# Mutating a nanobody against an Enterococcus faecalis HNH protein

The starting design was a 118-residue nanobody (VHH), modelled against an HNH endonuclease signature motif containing protein from Enterococcus faecalis, or possibly one domain of it. Every structure and outcome here came from a prediction model, so treat them as educated guesses rather than measurements.

Target sequence: MITQERLKELLEYNPETGQFTNKILRGRLKVGAFAGTLRSDGYIQIRLDKKAYYAQQLAFLYMTGKLPEEVDHINRVRSDNRWVNLRESNRQENSRNRKS

Starting nanobody: QVQLQESGGGLVQAGGSLRLSCAGSGRSENIYRVAWFRQAPGKEREFVSSIKDSKTTKVYRDSVKGRFTIARDNAANAVYLQMNSLKPEDTAVYYCAAPFIKEPKLYWGQGTQVTVSS

Co-folded model of the target and the binder:
């Protein structure tokens, strides 16, 4: 499980734009390049230290120091990870609000 | 259209206080989630503080922790940023930003100037 300190060593998060950028050279990614891959379900996925994370979870870890289990996108655009667009939710609430 | 309006800026001496307000115009959706940003001359805009709707996750930039307090006033449909122990480095234009559920974009206010003299 990645720590906030490790996350901040690897990536910069811009709460205004919702984007993560690399602070160090990682694999084929250059310093300053945008981090993450758009999944077919619309979420952004970022791999760090051999583990995959949702970008919205990393945003909460970066900003609050806690890695949440569930994060909602308020405007329902799954790739929009601007800080004000993210809401922490518990597993029970996500299950009730999930649509097919 | 939804617009946000900041107010409460001004000129204050170091050590002083100001209270900023962020309110929605046009009787739009209630503003529950707000982030404050600031931009000093020649610098990039930076995050200052945010408040979210569920039991008040409040986040502060490290340099303002203990000096600034963010709070929501439901009766006024507004979010306030109480800024105490102000320093010259807090001088900036302060902006509030909020999402609205029915819109895919982030709404910004026009900004309010805060100037802290030494």
């Amino acid at each position: 499980m990645i720590t906030q300190e490790r996350l901040k060593e690897l990536l910069e998060y811009n709460p205004e734009t919702g984007q993560f950028t690399n602070k160090i050279l990682r694999g084929r990614l250059k310093v300053g390049a945008f981090a993450g891959t758009l999944r077919s379900d619309g979420y952004i996925q970022i791999r760090l230290d051999k583990k995959a994370y949702y970008a919205q979870q990393l945003a909460f870890l970066y900003m609050t120091g806690k890695l949440p289990e569930e994060v909602d996108h308020i405007n329902r655009v799954r790739s929009d990870n601007r800080w004000v667009n993210l809401r922490e939710s518990n597993r029970q609430e996500n299950s009730r609000n999930r649509k097919s | 259209q939804v617009q946000l309006q900041e107010s409460g800026g001004g000129l204050v001496q170091a050590g002083g206080s100001l209270r900023l307000s962020c309110a929605g115009s046009g009787r739009s959706e209630n503003i529950y989630r707000v982030a404050w940003f600031r931009q000093a001359p020649g610098k990039e805009r930076e995050f200052v503080s945010s408040i979210k709707d569920s039991k008040t996750t409040k986040v502060y930039r490290d340099s303002v922790k203990g000096r600034f307090t963010i709070a929501r006033d439901n009766a006024a449909n507004a979010v306030y940023l109480q800024m105490n122990s102000l320093k010259p480095e807090d001088t900036a234009v302060y902006y509030c930003a909020a999402p609205f559920i029915k819109e895919p974009k982030l709404y910004w206010g026009q900004g309010t100037q805060v100037t802290v003299s030494s």

Residues are numbered sequentially along each chain, not by an antibody scheme.

The nanobody bound with both its framework and its CDR loops. Framework residues Phe37 and Trp108 lay against target Glu16, which formed a salt bridge with binder Arg45, while Phe47 covered target Pro15, Met63 and Trp83.

In CDR2, Ser50 hydrogen-bonded to target Trp83, and Val59 rested on target Met63. Binder Lys52 lay along target Phe60 and Trp83, hydrogen-bonding to the backbone of Trp83 and Leu86. In CDR3, Pro99 and Leu106 met target Val84, Leu106 also reached target Arg82, and the Pro104 backbone hydrogen-bonded to that arginine. CDR1's Arg33 leaned on target Ile74, near the positive charge of target Arg87.

## 1. I101Y

This CDR3 mutation scored level with the starting design. Ile101 had grazed target Ile74 and Asn75, and tyrosine only grazed Ile74, so the larger ring added no firm contact. The starting design was retained.

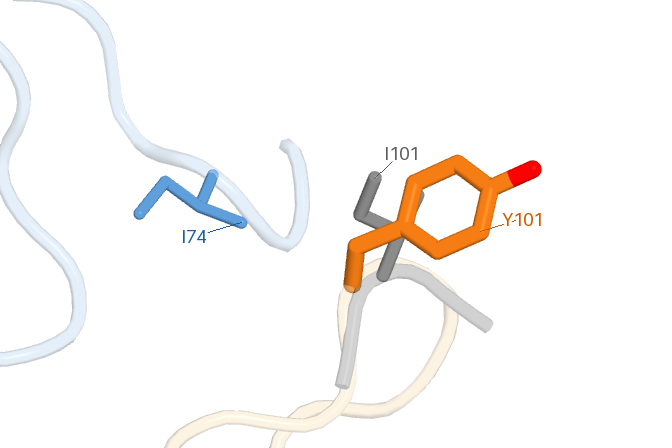
I101Y near target Ile74, with the old side chain gray, the new one orange and target residues blue. Throughout, dashed lines are the polar contacts of just the one model drawn; the text goes by what most predictions agree on, which may be fewer bonds.

## 2. V34M, F100W, I101Y

Combining V34M in CDR1 with F100W and I101Y in CDR3 gave a far better predicted binder. Position 34 had no lasting target contact as either residue, and Trp100 merely brushed target Asn75, but Tyr101 now settled against target Ile74.

Nearby, binder Tyr32 gained contact with target Ile74 and Arg87. Binder Arg33 left Ile74 and its like-charged neighbor Arg87 and hydrogen-bonded to the target's Trp83 backbone, while binder Lys52 lost target Phe60. Since I101Y alone had made little difference, the other mutations may have repositioned the loops, though their shares cannot be separated. This became the best design so far.

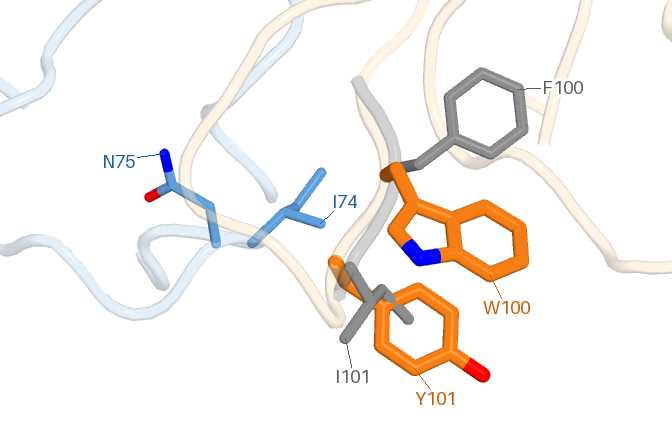
I101Y and F100W beside target Ile74 and Asn75.

## 3. Y32L, P99A, L106R

This variant scored far below the best design so far and was dropped. The model could not place it reliably, leaving only the old contacts to reason from. Binder Tyr32 had covered target Ile74 and Arg87, and Pro99 and Leu106 had flanked target Val84. Arginine at 106 would trade a greasy side chain for a positive charge beside target Arg82, a plausible but untested source of trouble.

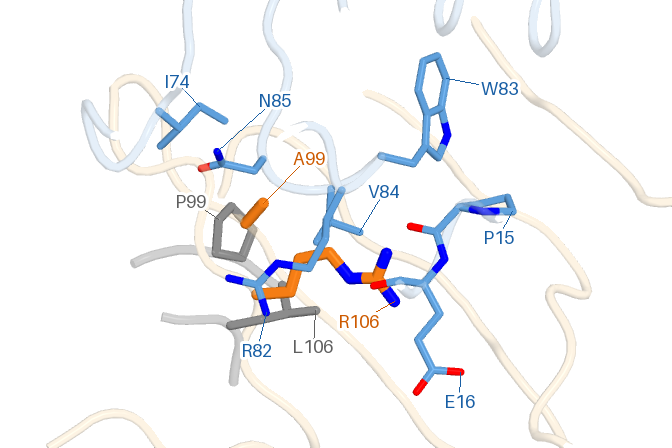
L106R and P99A near target Arg82 and Val84, with the variant overlaid on the earlier pose.

## 4. T57Y

On its own, this CDR2 mutation was predicted to be very harmful, and it was not kept. Thr57 had lightly touched target Thr64, whereas tyrosine found no stable partner, and binder Arg33 lost contact with target Val84. The ring may have been awkward to accommodate, but these modest changes do not explain so large a drop.

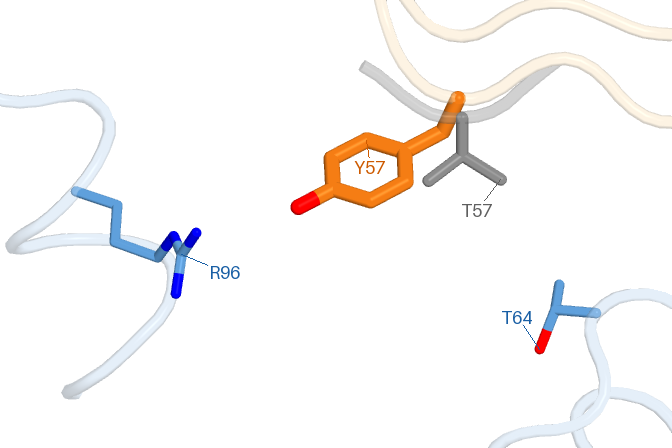
T57Y with target Thr64 and Arg96.

## 5. Y32K, E103P, L106I

The result was a much poorer predicted binder, also discarded. No dependable binding geometry emerged. Lysine would replace Tyr32's ring with a positive charge near target Arg87, and proline would constrain CDR3 where Glu103 had skimmed target Asn75. Isoleucine preserved the hydrophobic character of position 106, facing target Arg82 and Val84. None could be blamed individually.

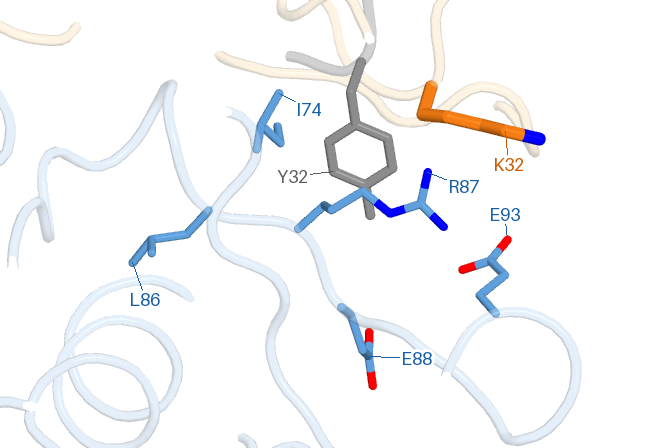
Y32K near target Ile74, Arg87 and Glu88.

## 6. R33I, S50W, E103S

Together these were expected to hurt badly, and the best design so far stood. The complex was too uncertain to read new contacts. Binder Arg33 had hydrogen-bonded to the backbone of target Trp83 and Leu86, and Ser50 to Trp83. Isoleucine's side chain cannot make such bonds, and tryptophan probably needed more room than serine's site offered. Glu103 had only marginal contact to lose.

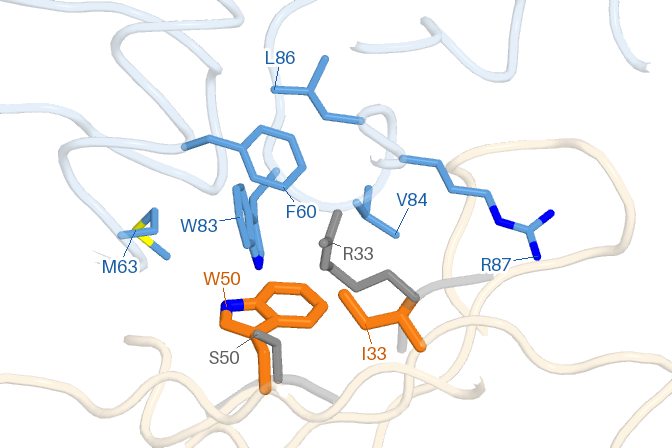
R33I and S50W around target Trp83, Val84 and Leu86.

## 7. P99Q, Y101V, K102G

This CDR3 variant scored far below the best design so far and was set aside. It had no trustworthy pose. The mutations replaced the ring of Pro99 on target Val84 and shortened the side chain covering target Ile74. Lys102 had no regular target contact, although glycine there could have loosened the loop.

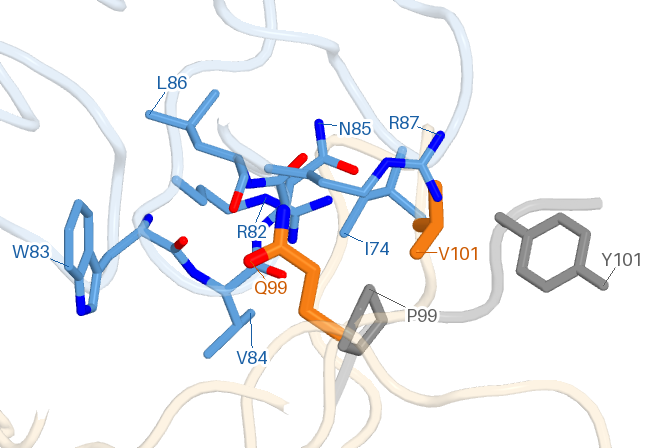
P99Q and Y101V near target Ile74 and Val84, with the variant superimposed on the earlier pose.

## 8. R33N

This single CDR1 mutation was predicted to be helpful. Arginine had lain across target Trp83 and Val84, bonding to the backbone of Trp83 and Leu86. The shorter, neutral asparagine touched target Ile74 and bonded to the backbone of Val84 and Leu86.

Binder Lys52 now lay on target Trp83 and hydrogen-bonded to the Trp83 and Leu86 backbone, while binder Tyr32 lost target Ile74 and Arg87. A reasonable inference is that Arg33 and Lys52 had competed for the same backbone groups, and asparagine let both positions be satisfied. R33N was carried forward.

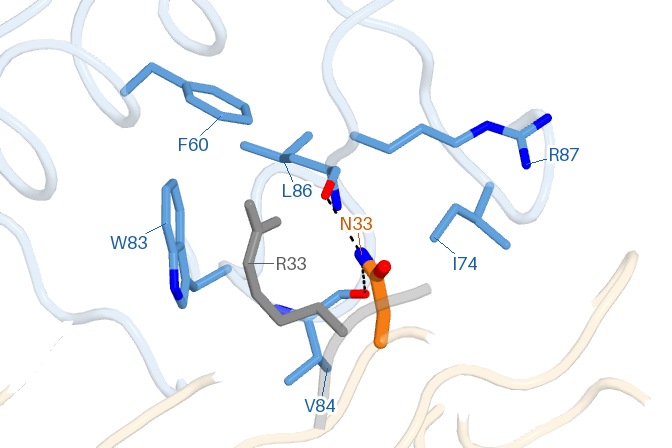
R33N beside target Ile74, Trp83, Val84 and Leu86.

## 9. N33T, K52Q, P99Q

These mutations made a poorer predicted binder and were not adopted. Binder Thr33 touched target Val84 and kept the bond to its backbone, but lost Leu86 and Ile74. Binder Gln52 bonded to target Leu86 but let go of Trp83, and Gln99 held target Ile74 without Val84. Binder Tyr32 regained target Arg87, while Phe37 lost target Pro15. A thinner backbone hydrogen-bond network may explain the decline.

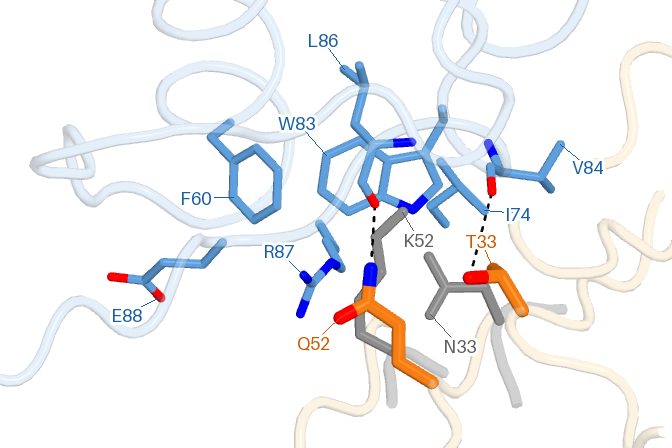
K52Q and N33T near target Trp83, Val84 and Leu86.

## 10. K52Q, P99N, E103V

The variant scored below the best design so far, which stayed in place. Binder Gln52 touched target Trp83 and bonded to Leu86, but again lacked the Trp83 backbone bond. Asn99 swapped packing on target Val84 for a bond to its backbone. Val103 lost the main-chain hydrogen bond that Glu103 had been making to target Asn75.

Binder Tyr32 recovered target Ile74 and Arg87 as Asn33 left Ile74. The recurrence of K52Q suggests that lysine suits these backbone carbonyls better, though it was never changed alone.

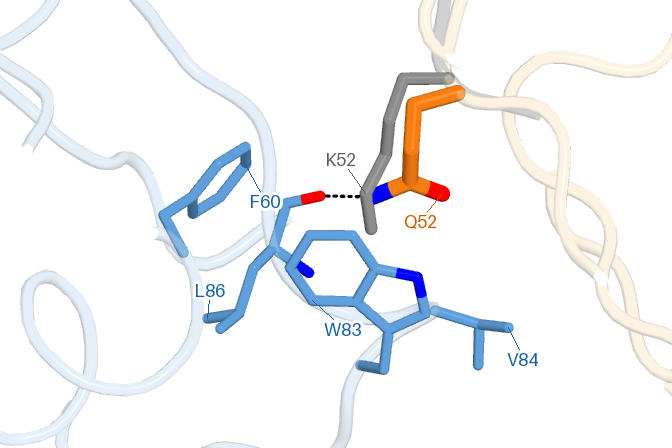
K52Q with target Phe60, Trp83 and Leu86.

## 11. K52R, V59T, E103I

This set was predicted to be very harmful and went no further. Its placement on the target was unresolved. Arginine kept the charge at binder position 52, but its broad tip may have fitted poorly by target Trp83 and Leu86. Threonine put a hydroxyl where Val59 had met hydrophobic target Met63, and isoleucine altered the loop beside target Asn75.

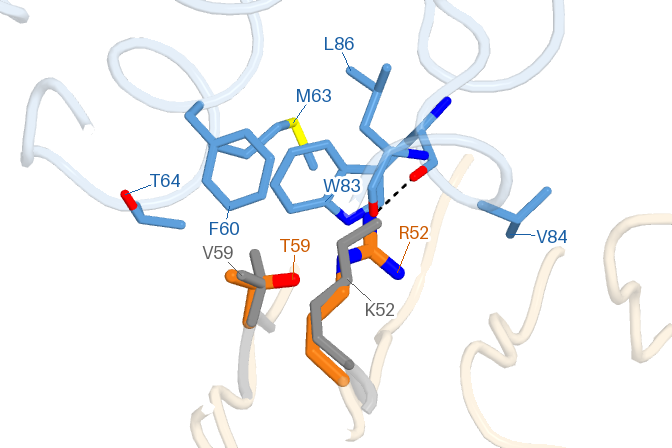
K52R and V59T near target Met63, Trp83 and Leu86.

## 12. S50Y, K102L, P104L

A far poorer predicted binder resulted, and it was rejected. Without a credible pose, crowding by Tyr50 against target Trp83 remains an inference. Lys102 had only skirted target Asn75. Leucine at 104 could still offer a backbone carbonyl to target Arg82, but would lack proline's hold on the loop shape.

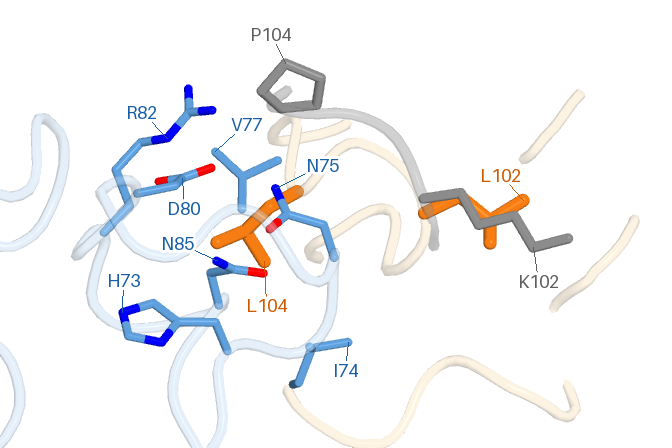
P104L and K102L near target Asn75 and Arg82, with the variant placed on the earlier pose.

## 13. S50D, T57Q, K105R

This variant scored far below the best design so far and was not retained. Yet binder Asp50 kept the hydrogen bond to target Trp83 and added packing, Gln57 reached target Phe60, and Arg105 stayed as peripheral as lysine. Binder Tyr32 gained target Ile74 and Arg87, and Ala35 gained target Val84.

In the framework, Phe37 lost target Pro15 and Trp108 lost target Glu16. Those losses, or the cost of burying aspartate's charge, could have outweighed the new contacts.

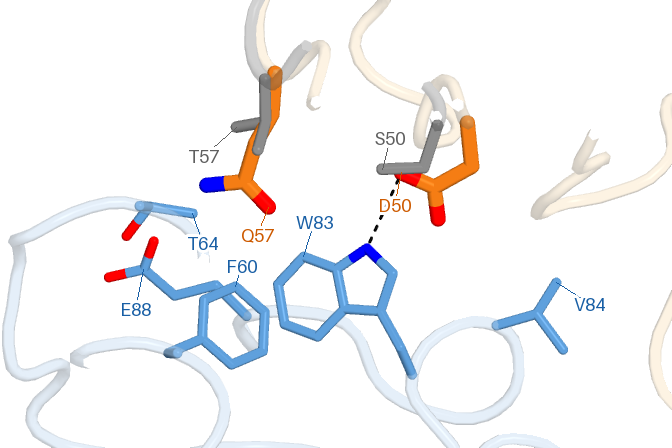
S50D and T57Q with target Phe60, Thr64 and Trp83.

## 14. A97E, P99S, K105P

These CDR3 mutations were predicted to be harmless but no improvement, so the best design so far was unchanged. Glu97 pressed on target Val84, which alanine had only brushed. Ser99 exchanged proline's packing on target Ile74 and Val84 for a Val84 backbone bond, and Pro105 gave up lysine's faint contacts.

Binder Asn33 shifted its packing from Ile74 to Val84, and Tyr32 picked up target Ile74 and Arg87. Gains and losses apparently balanced, so Pro99 was replaceable in this setting.

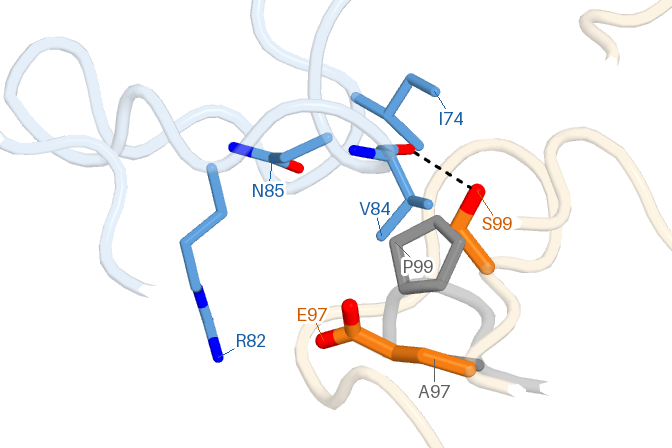
P99S and A97E around target Ile74 and Val84.

## 15. S50F, A98S, L106E

The combination was expected to hurt severely and was discarded. The model settled on no reliable complex. Phenylalanine added bulk and removed Ser50's hydrogen bond to target Trp83. Glutamate at 106 might have paired with target Arg82, but would also put charge against target Val84, which binder Ala98 had just touched.

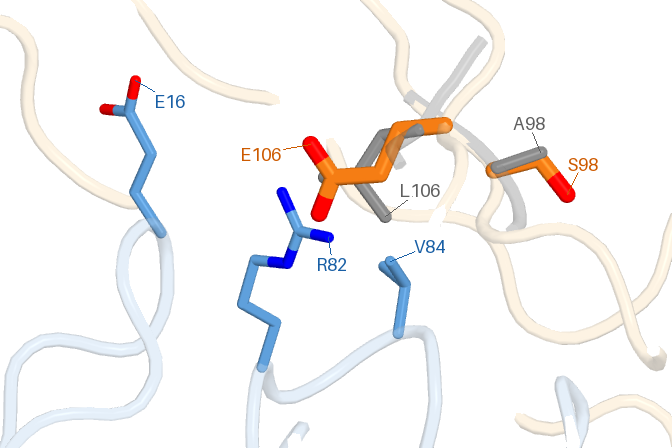
L106E and A98S near target Arg82 and Val84, with the variant overlaid on the earlier pose.

## 16. K55G, T56G, L106I

This variant was a better predicted binder and became the best design so far. CDR2 positions 55 and 56 had no consistent target contact before or after. Ile106 covered target Arg82 and Val84 as leucine had, and binder Tyr101 regained packing on target Ile74.

The glycines may have eased the CDR2 turn, or isoleucine may have fitted more snugly, but the contacts do not settle it. L106I had also appeared in variant 5, so its companions evidently mattered.

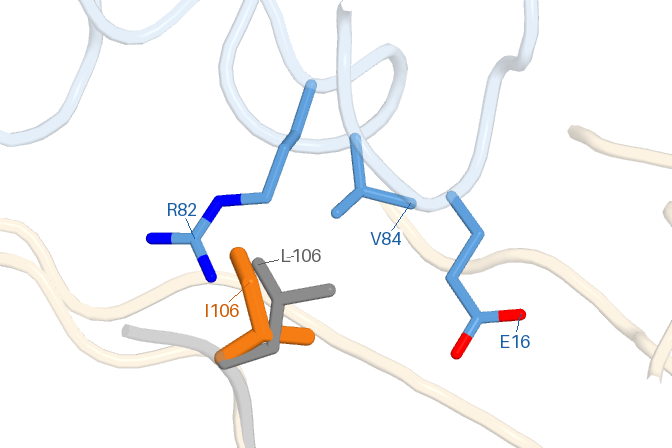
L106I with target Glu16, Arg82 and Val84.

## 17. Y32W, Y101F, P104Q

These mutations scored below the best design so far and were left out. Binder Trp32 and Phe101 both kept the contact with target Ile74. Gln104 lay against target Asn75 and Arg76, without proline's backbone hydrogen bond to target Arg82. That lost bond is the most visible explanation, although the aromatic swaps may have contributed.

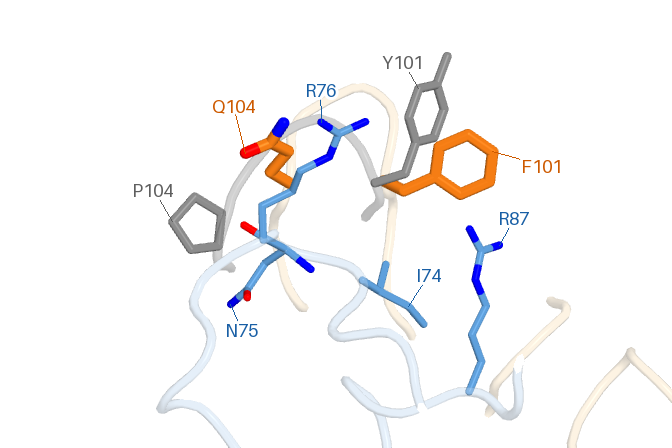
P104Q and Y101F near target Ile74, Asn75 and Arg76, with the old binder overlaid on the new pose.

## The final design and what this target wants

The overall best was variant 16, carrying R33N, V34M, K55G, T56G, F100W, I101Y and L106I. It was a far better predicted binder than the starting design, with a confidently modelled interface.

Final nanobody: QVQLQESGGGLVQAGGSLRLSCAGSGRSENIYNMAWFRQAPGKEREFVSSIKDSGGTKVYRDSVKGRFTIARDNAANAVYLQMNSLKPEDTAVYYCAAPWYKEPKIYWGQGTQVTVSS

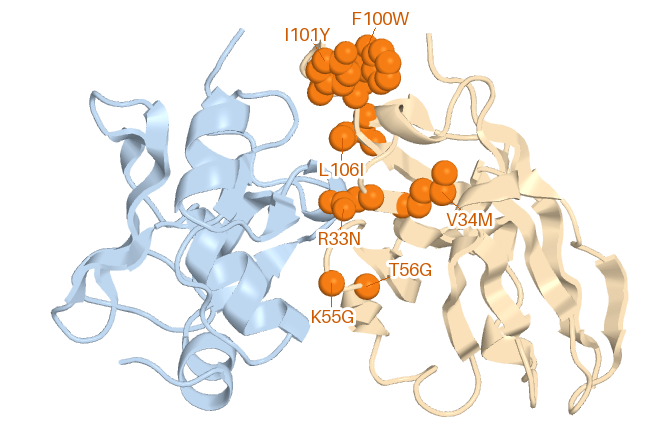
The final complex, with the target pale blue, the binder pale orange and side chains that differ from the start as orange spheres.

The predictions favor polar groups aimed at the target's backbone from Trp83 to Leu86: a short, neutral Asn33 alongside Lys52, with small Ser50 hydrogen-bonding to Trp83. They favor nonpolar cover around that core, with binder Tyr32, Tyr101 and Pro99 on target Ile74, Pro99 and Ile106 on target Val84, and Phe47 and Val59 on target Met63.

At the edges, the preferred design kept binder Phe37, Arg45 and Trp108 around target Glu16, the Pro104 backbone bond to target Arg82, and a salt bridge from binder Asp53 to target Arg87.

The clearest things to avoid, on these predictions, are tyrosine at binder position 57 and arginine in place of Asn33. Bulk or charge at 50, charge at 106 and replacing Lys52 or Pro104 also look unfavorable, though each was tested only alongside other mutations.